A glutamate sits on a strand of the target, a thioredoxin-dependent peroxiredoxin from Micrococcaceae, with a serine, an arginine and a leucine from an antibody Fv gathered around it. The site extends along that strand and takes in nearby helix residues and both ends of the target chain.

Target sequence: MGSLIPAVSLPNQFGEPVSLEGIGAARAFVVFYPFAFSRVCTGELAALERMRPTLEASGVSLHGISVDHKHALRAYATEQGIGFDLLADFWPHGEVARAFGCFDEDHGRALRSTFLLAGGEVVDHFSSGIGEPRSGQDYLDAVARLSP

Starting Fv: VH: DVQLQESGPSLVKPSQTLSLTCSVTGDSITSGSWSWIRKFPGNRLEYMGYVGREGFKFYNPSLKSRISITRDTSKNQYYLDLNSVTTEDTATYYCANLKLDYWGQGTLVTVSA VL: DIVLTQSPATLSVTPGNSVSLSCRASQSTIIYIHWYQQKSHESPRLLIKANSERMSGIPSRFSGSGSGTDFTLSINSVETEDFGMYFCQQRNVLLATFGGGTKLEIK

Predicted starting complex, target first:
């Protein structure tokens, strides 16, 4: 109840519930992206998988969120070798993206927004345009700004 | 036991910058996250934004080109700057913590020629 | 974006009677509703957080209920100190929004 992060769970690509309030109490990136299998999203998520060991060594977990169904996300994670959770904001469609203020109502998809959560609140946020990938340096800079 | 107190001018001319100070006592400003809210004539409340424990800043999109929220940890204060004000910015301004359970007393700022 | 609509805008009541104040969200939300009281010349005071959790020091005559799009603040046996404005509030992760308020006044 003291958290500003929604008390909601989303299934990951395996159908396992992941509590957003739970991951937000620790240190976590929540990475919104429009759709699985798009070229820009795939490039970004592949880059994040390469960075994952560095981020996790700093105590920060990774969670991708899109409106895709969990079955599509499982196929996607397998094809791309993604080892972090991909969460299905499928139904109600985009409900979590709306709660974060990053749902595109005109196109029915999430924007490219990344939130760094810690202690039940947002402690960093950055984004890019629909056709532009987010920079890997922005993730590293956000972690560097965290208190030890 | 946290207490918040707003201070600043009660009258600002159109096109000028409205600048307010919130003094925090009973806790360190670095231990919390701190908001500005305003109430217009007619009792409409608007959340303006916050500055977080880690230095993160959020501004209401309706104000983002005009608003700045900063803090000074040595004085245990945080600040609101609202640029290019008009008479529509006449309101009572409140400081509060992020969760909105501690509020200052409020200060009326009138924007008038 | 979520719009909170409070009704009625003004509620006249004789002390001792009970009232219910309504807050309706424009769409179902996974975000909680909070209730504030603001008396004349005072700052807002949080009464109920997370739909139904009464804050410490708030009299038991205040209670909150509801889910989805329809939320209610109930005041059993209104006392003269209860007159003033009442606001509901919700927040997406970053932005708080408030309802337009209900004025509770003596009949």

All structures and binding outcomes here come from a prediction model, and none is measured. Numbering runs sequentially along each chain rather than following an antibody scheme.

That glutamate is target E121. It hydrogen-bonds to heavy-chain S33, forms a salt bridge with heavy-chain R53 and lies against heavy-chain L98. The light chain covers a largely nonpolar patch that includes target P6, A99 and F100. Each variant is made from the best design so far and compared with it.

Heavy-chain R53H with F56N, both in CDR-H2, gives much lower predicted affinity. R53 pairs with target E121, while F56 lies along the target strand from V122 to H125. Histidine is shorter than arginine and mostly uncharged, and asparagine lacks a broad nonpolar face. Either could hurt, but the model cannot place this variant reliably, so its contacts are unknown.

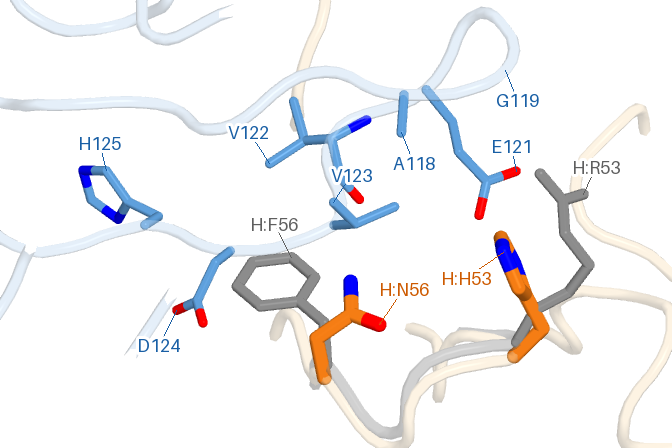
Heavy-chain R53H and F56N are laid onto the earlier pose near target E121 to H125, with old side chains gray, new ones orange and target residues blue. The close-ups each come from a single predicted structure, whose polar contacts are dashed; the description keeps to bonds found in a majority of the models.

With heavy-chain R53H and F56D, the Fv is far less likely to bind, by the model. Again there is no trustworthy pose. Aspartate would put a negative charge near target D124 in place of a ring, but since both variants share R53H, position 56 cannot be blamed alone.

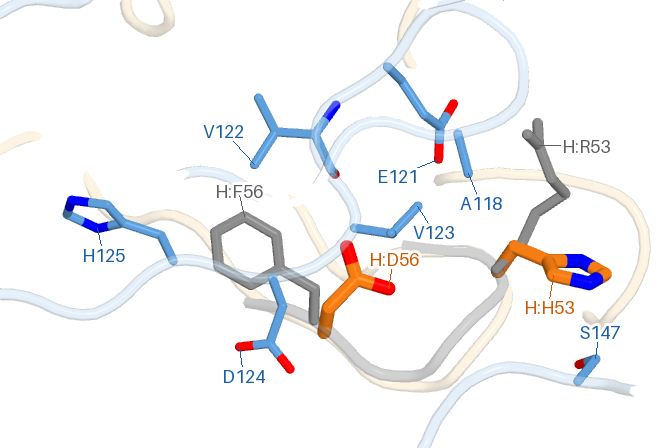
Heavy-chain R53H and F56D are overlaid on the earlier pose beside target E121 to H125.

Heavy-chain F56Y plus light-chain V93I leaves predicted affinity about the same. Tyrosine covers the same stretch of strand as phenylalanine. In CDR-L3, isoleucine keeps the backbone hydrogen bond to target A99 and the packing against F100 and V122, trading P6 for I5 and F115. These conservative replacements seem tolerated, but neither is kept.

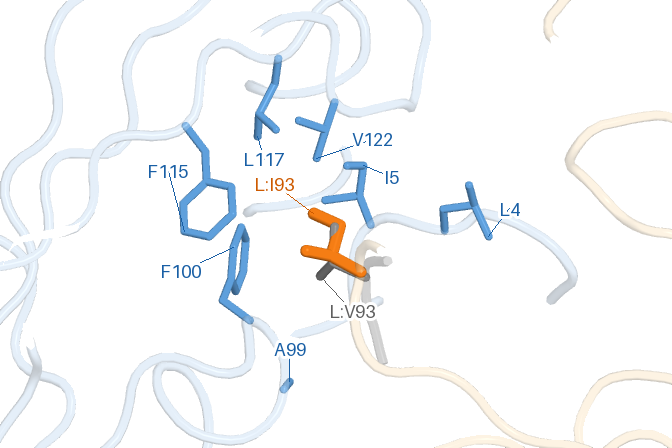
Light-chain V93I is shown among target I5, A99, F100, F115 and V122.

Light-chain I31L, in CDR-L1, is superior by the score and is carried forward. Both side chains rest against A99 on a target helix, so the contacts do not explain the gain. Leucine branches farther from the backbone and may simply fit more comfortably.

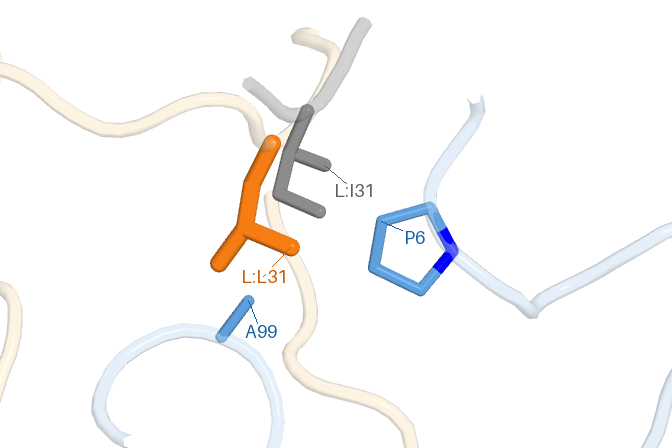
Light-chain I31L appears beside target P6 and A99.

The modelled interface deteriorates sharply with heavy-chain E54K and light-chain L31I. In the best design so far, E54 of CDR-H2 forms a salt bridge with target R27, hydrogen-bonds to S147 and packs against V123 and L146. Lysine only grazes L146, and its positive charge probably suits the neighborhood of R27 poorly. Meanwhile, L31I undoes the previous gain and loses steady contact with target A99, so both replacements may contribute.

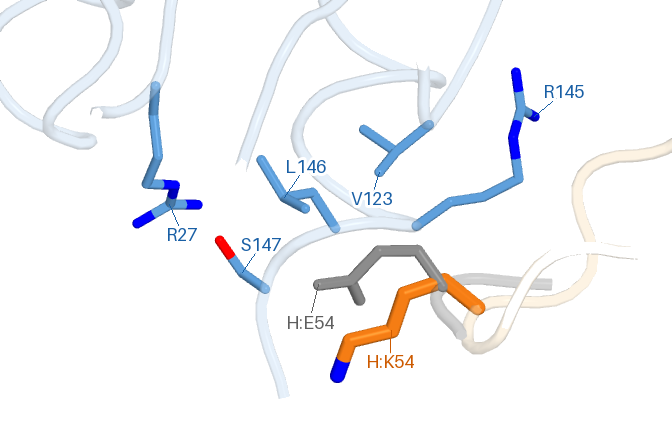
Heavy-chain E54K is drawn with target R27, V123, L146 and S147.

Heavy-chain R53K with E54H comes out roughly level by the score and is not adopted. R53 engages target E121 and the backbone of A118 and G119, whereas this lysine finds no lasting partner. Histidine keeps the packing against target V123 and L146 but gives up the polar bonds to R27 and S147. Light-chain H34 picks up target M1, though the contacts hardly explain why these losses cost so little.

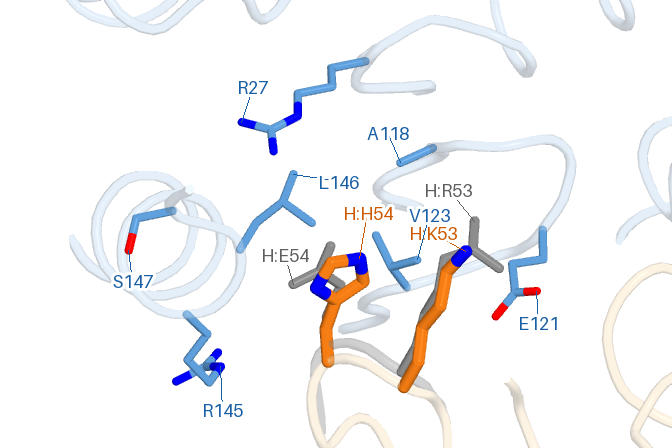
Heavy-chain R53K and E54H are shown with target R27, E121, V123, L146 and S147.

For light-chain L94Y, in CDR-L3, predicted affinity is much lower. Like leucine, tyrosine touches target F115, V122 and H125, and it even adds a hydrogen bond to H125. However, neighboring light-chain V93 loses its contact with target F115. The larger, more polar ring may crowd a snug nonpolar patch, a reminder that an extra hydrogen bond need not help.

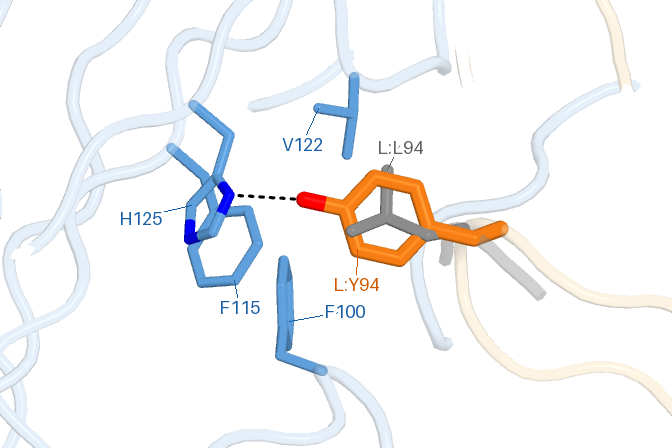
Light-chain L94Y is seen with target F100, F115, V122 and H125.

Heavy-chain K99Y and light-chain M55V together make the Fv more likely to bind, by the model, and both are kept. In CDR-H3, lysine reaches only target G2, whereas tyrosine lies along the N-terminus from M1 to L4. Light-chain position 55, in CDR-L2, has no stable contact before or after. The broader aromatic packing is the likelier explanation, although no variant separates the two replacements.

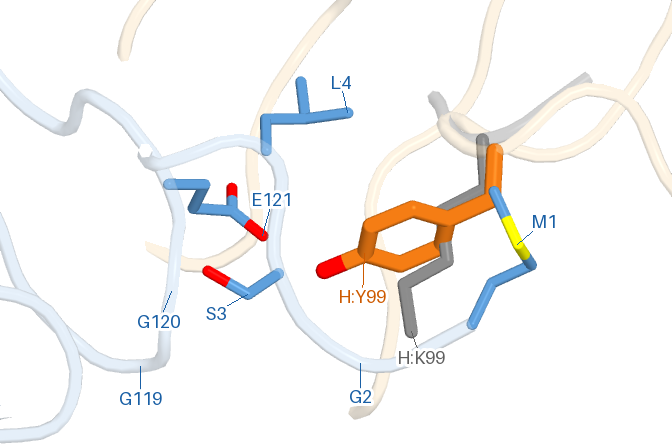
Heavy-chain K99Y is shown with target M1 to L4 and G119 to E121.

The CDR-L3 pair, light-chain N92L and V93L, is inferior by the score. Position 92 only brushes target R98, A99 and G101 either way. L93 keeps the contacts of valine and adds target L4, and heavy-chain Y99 gains a hydrogen bond to target E121. Nothing in these contacts accounts for the decline.

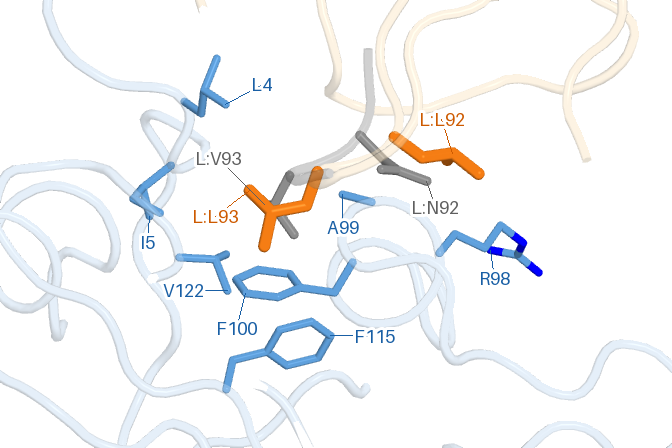
Light-chain N92L and V93L appear among target L4, R98, A99, F100, F115 and V122.

Heavy-chain F56G with L98P makes binding far less likely, by the model, which finds no dependable pose. Glycine removes the ring that covers target V122 to H125. Proline replaces a leucine that packs against target L4 and E121, and it may also distort CDR-H3. Their separate effects are unknown.

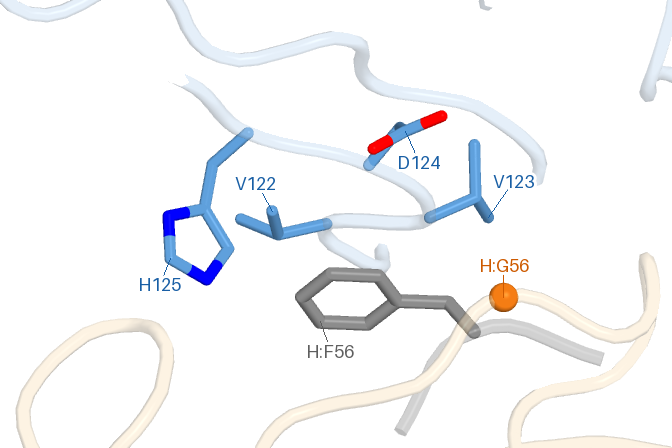
Heavy-chain F56G is drawn beside target V122 to H125.

Heavy-chain E54H alone lowers predicted affinity. Histidine again holds on to target V123 and L146 while losing the salt bridge to R27 and the hydrogen bonds to S147, and light-chain L31 slips off target A99. This suggests that the polar contacts of glutamate are useful here. Their value seems to depend on context, since E54H with R53K makes little difference in the earlier background.

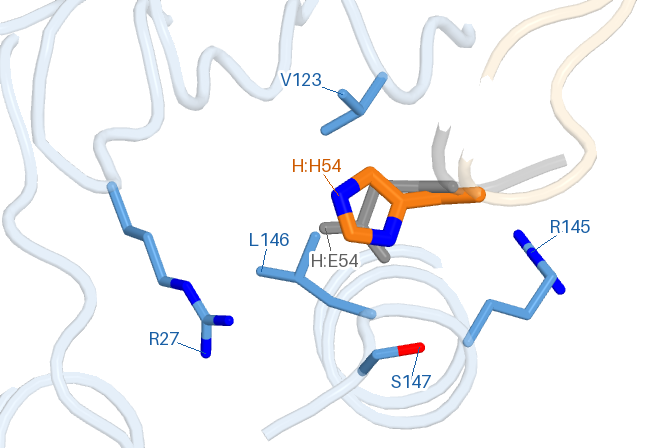
Heavy-chain E54H is shown near target R27, V123, L146 and S147.

With heavy-chain Y50R and F56Y, the modelled interface deteriorates badly. Y50, in CDR-H2, hydrogen-bonds to the backbone of target V122, which arginine scarcely reaches, and heavy-chain E54 also loses its salt bridge to target R27. Y56 keeps the strand contacts and is tolerated in an earlier pairing, so suspicion falls on the flexible, charged arginine.

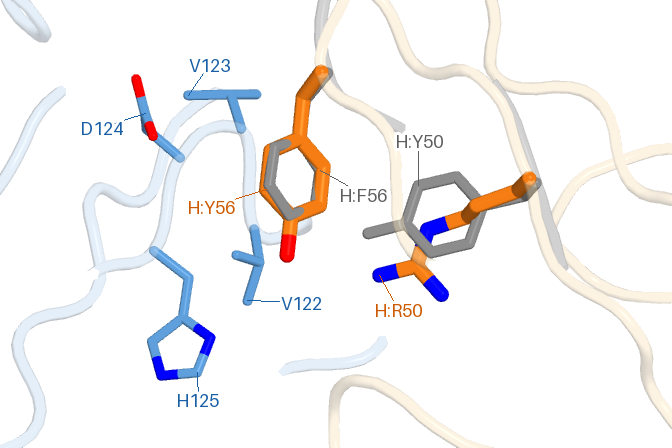
Heavy-chain Y50R and F56Y appear alongside target V122 to H125.

Predicted affinity is higher with heavy-chain R53K and light-chain Y32G, and both are carried forward. This time, with E54 beside it, lysine preserves the salt bridge to target E121 and the hydrogen bond to the G119 backbone. Glycine removes a CDR-L1 ring that only skims target A7. Elsewhere, light-chain L31 gains target P6, light-chain N92 gains target F100, and heavy-chain Y99 hydrogen-bonds to target E121, while heavy-chain Y50 loses its bond to target V122. Removing the ring may let the loops settle differently, but the credit belongs to the pair.

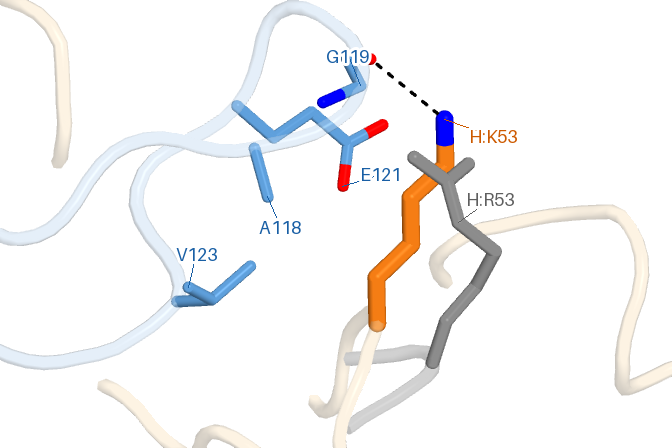
Heavy-chain R53K is drawn with target A118, G119, E121 and V123.

Heavy-chain D101S with Y102G, in CDR-H3, leaves the Fv about as likely to bind, by the model, and neither is kept. D101 only just reaches target M1, and Y102 and both new residues make no consistent contact, which fits a peripheral role.

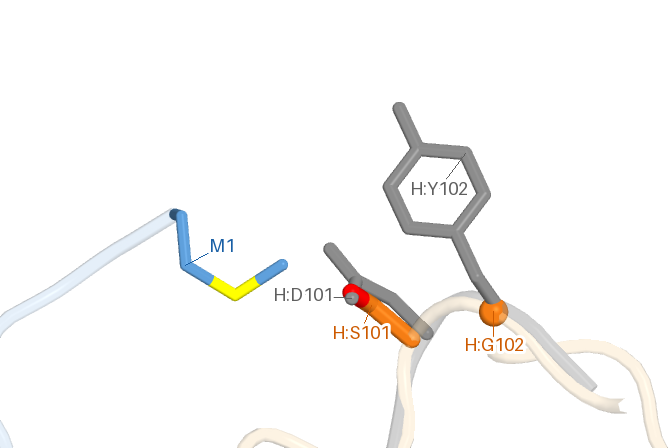
Heavy-chain D101S and Y102G are shown with target M1.

The best design overall carries heavy-chain R53K and K99Y with light-chain I31L, Y32G and M55V. It is far superior to the start by the score, and its interface is predicted with confidence.

Final Fv: VH: DVQLQESGPSLVKPSQTLSLTCSVTGDSITSGSWSWIRKFPGNRLEYMGYVGKEGFKFYNPSLKSRISITRDTSKNQYYLDLNSVTTEDTATYYCANLYLDYWGQGTLVTVSA VL: DIVLTQSPATLSVTPGNSVSLSCRASQSTILGIHWYQQKSHESPRLLIKANSERVSGIPSRFSGSGSGTDFTLSINSVETEDFGMYFCQQRNVLLATFGGGTKLEIK

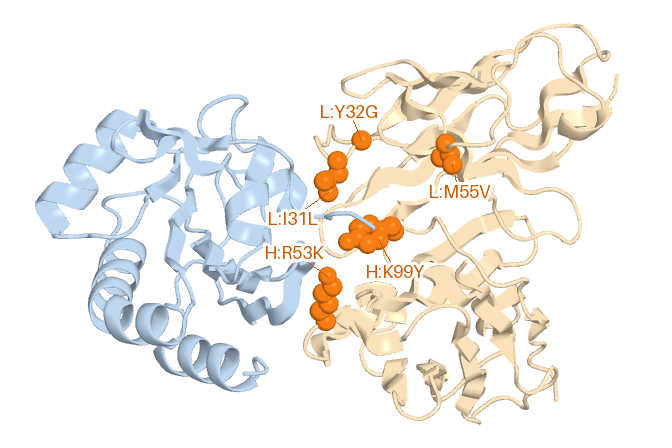
The whole final complex shows the target in pale blue and the Fv in pale orange, with side chains that differ from the start as orange spheres.

The predictions favor a binder that surrounds target E121 with a hydroxyl at heavy-chain 33, a long positive side chain at 53, leucine at 98 and tyrosine at 99, whose ring also covers the target's N-terminus. They favor glutamate at heavy-chain 54, facing target R27 and S147, and an aromatic ring at 56 along target V122 to H125. On the light chain, they prefer medium-sized aliphatic residues: I30 and L31 around target P6, and V93 and L94 against target F115 and V122, with the V93 backbone bonded to target A99. Light-chain 32 needs no large side chain.

The clearest things to avoid, by the model, are tyrosine at light-chain 94 and a lone histidine replacement at heavy-chain 54. Paired replacements also argue, less directly, against positive charge at heavy-chain 50 or 54, losing the ring at heavy-chain 56, histidine at heavy-chain 53, proline at heavy-chain 98, and leucines at both light-chain 92 and 93.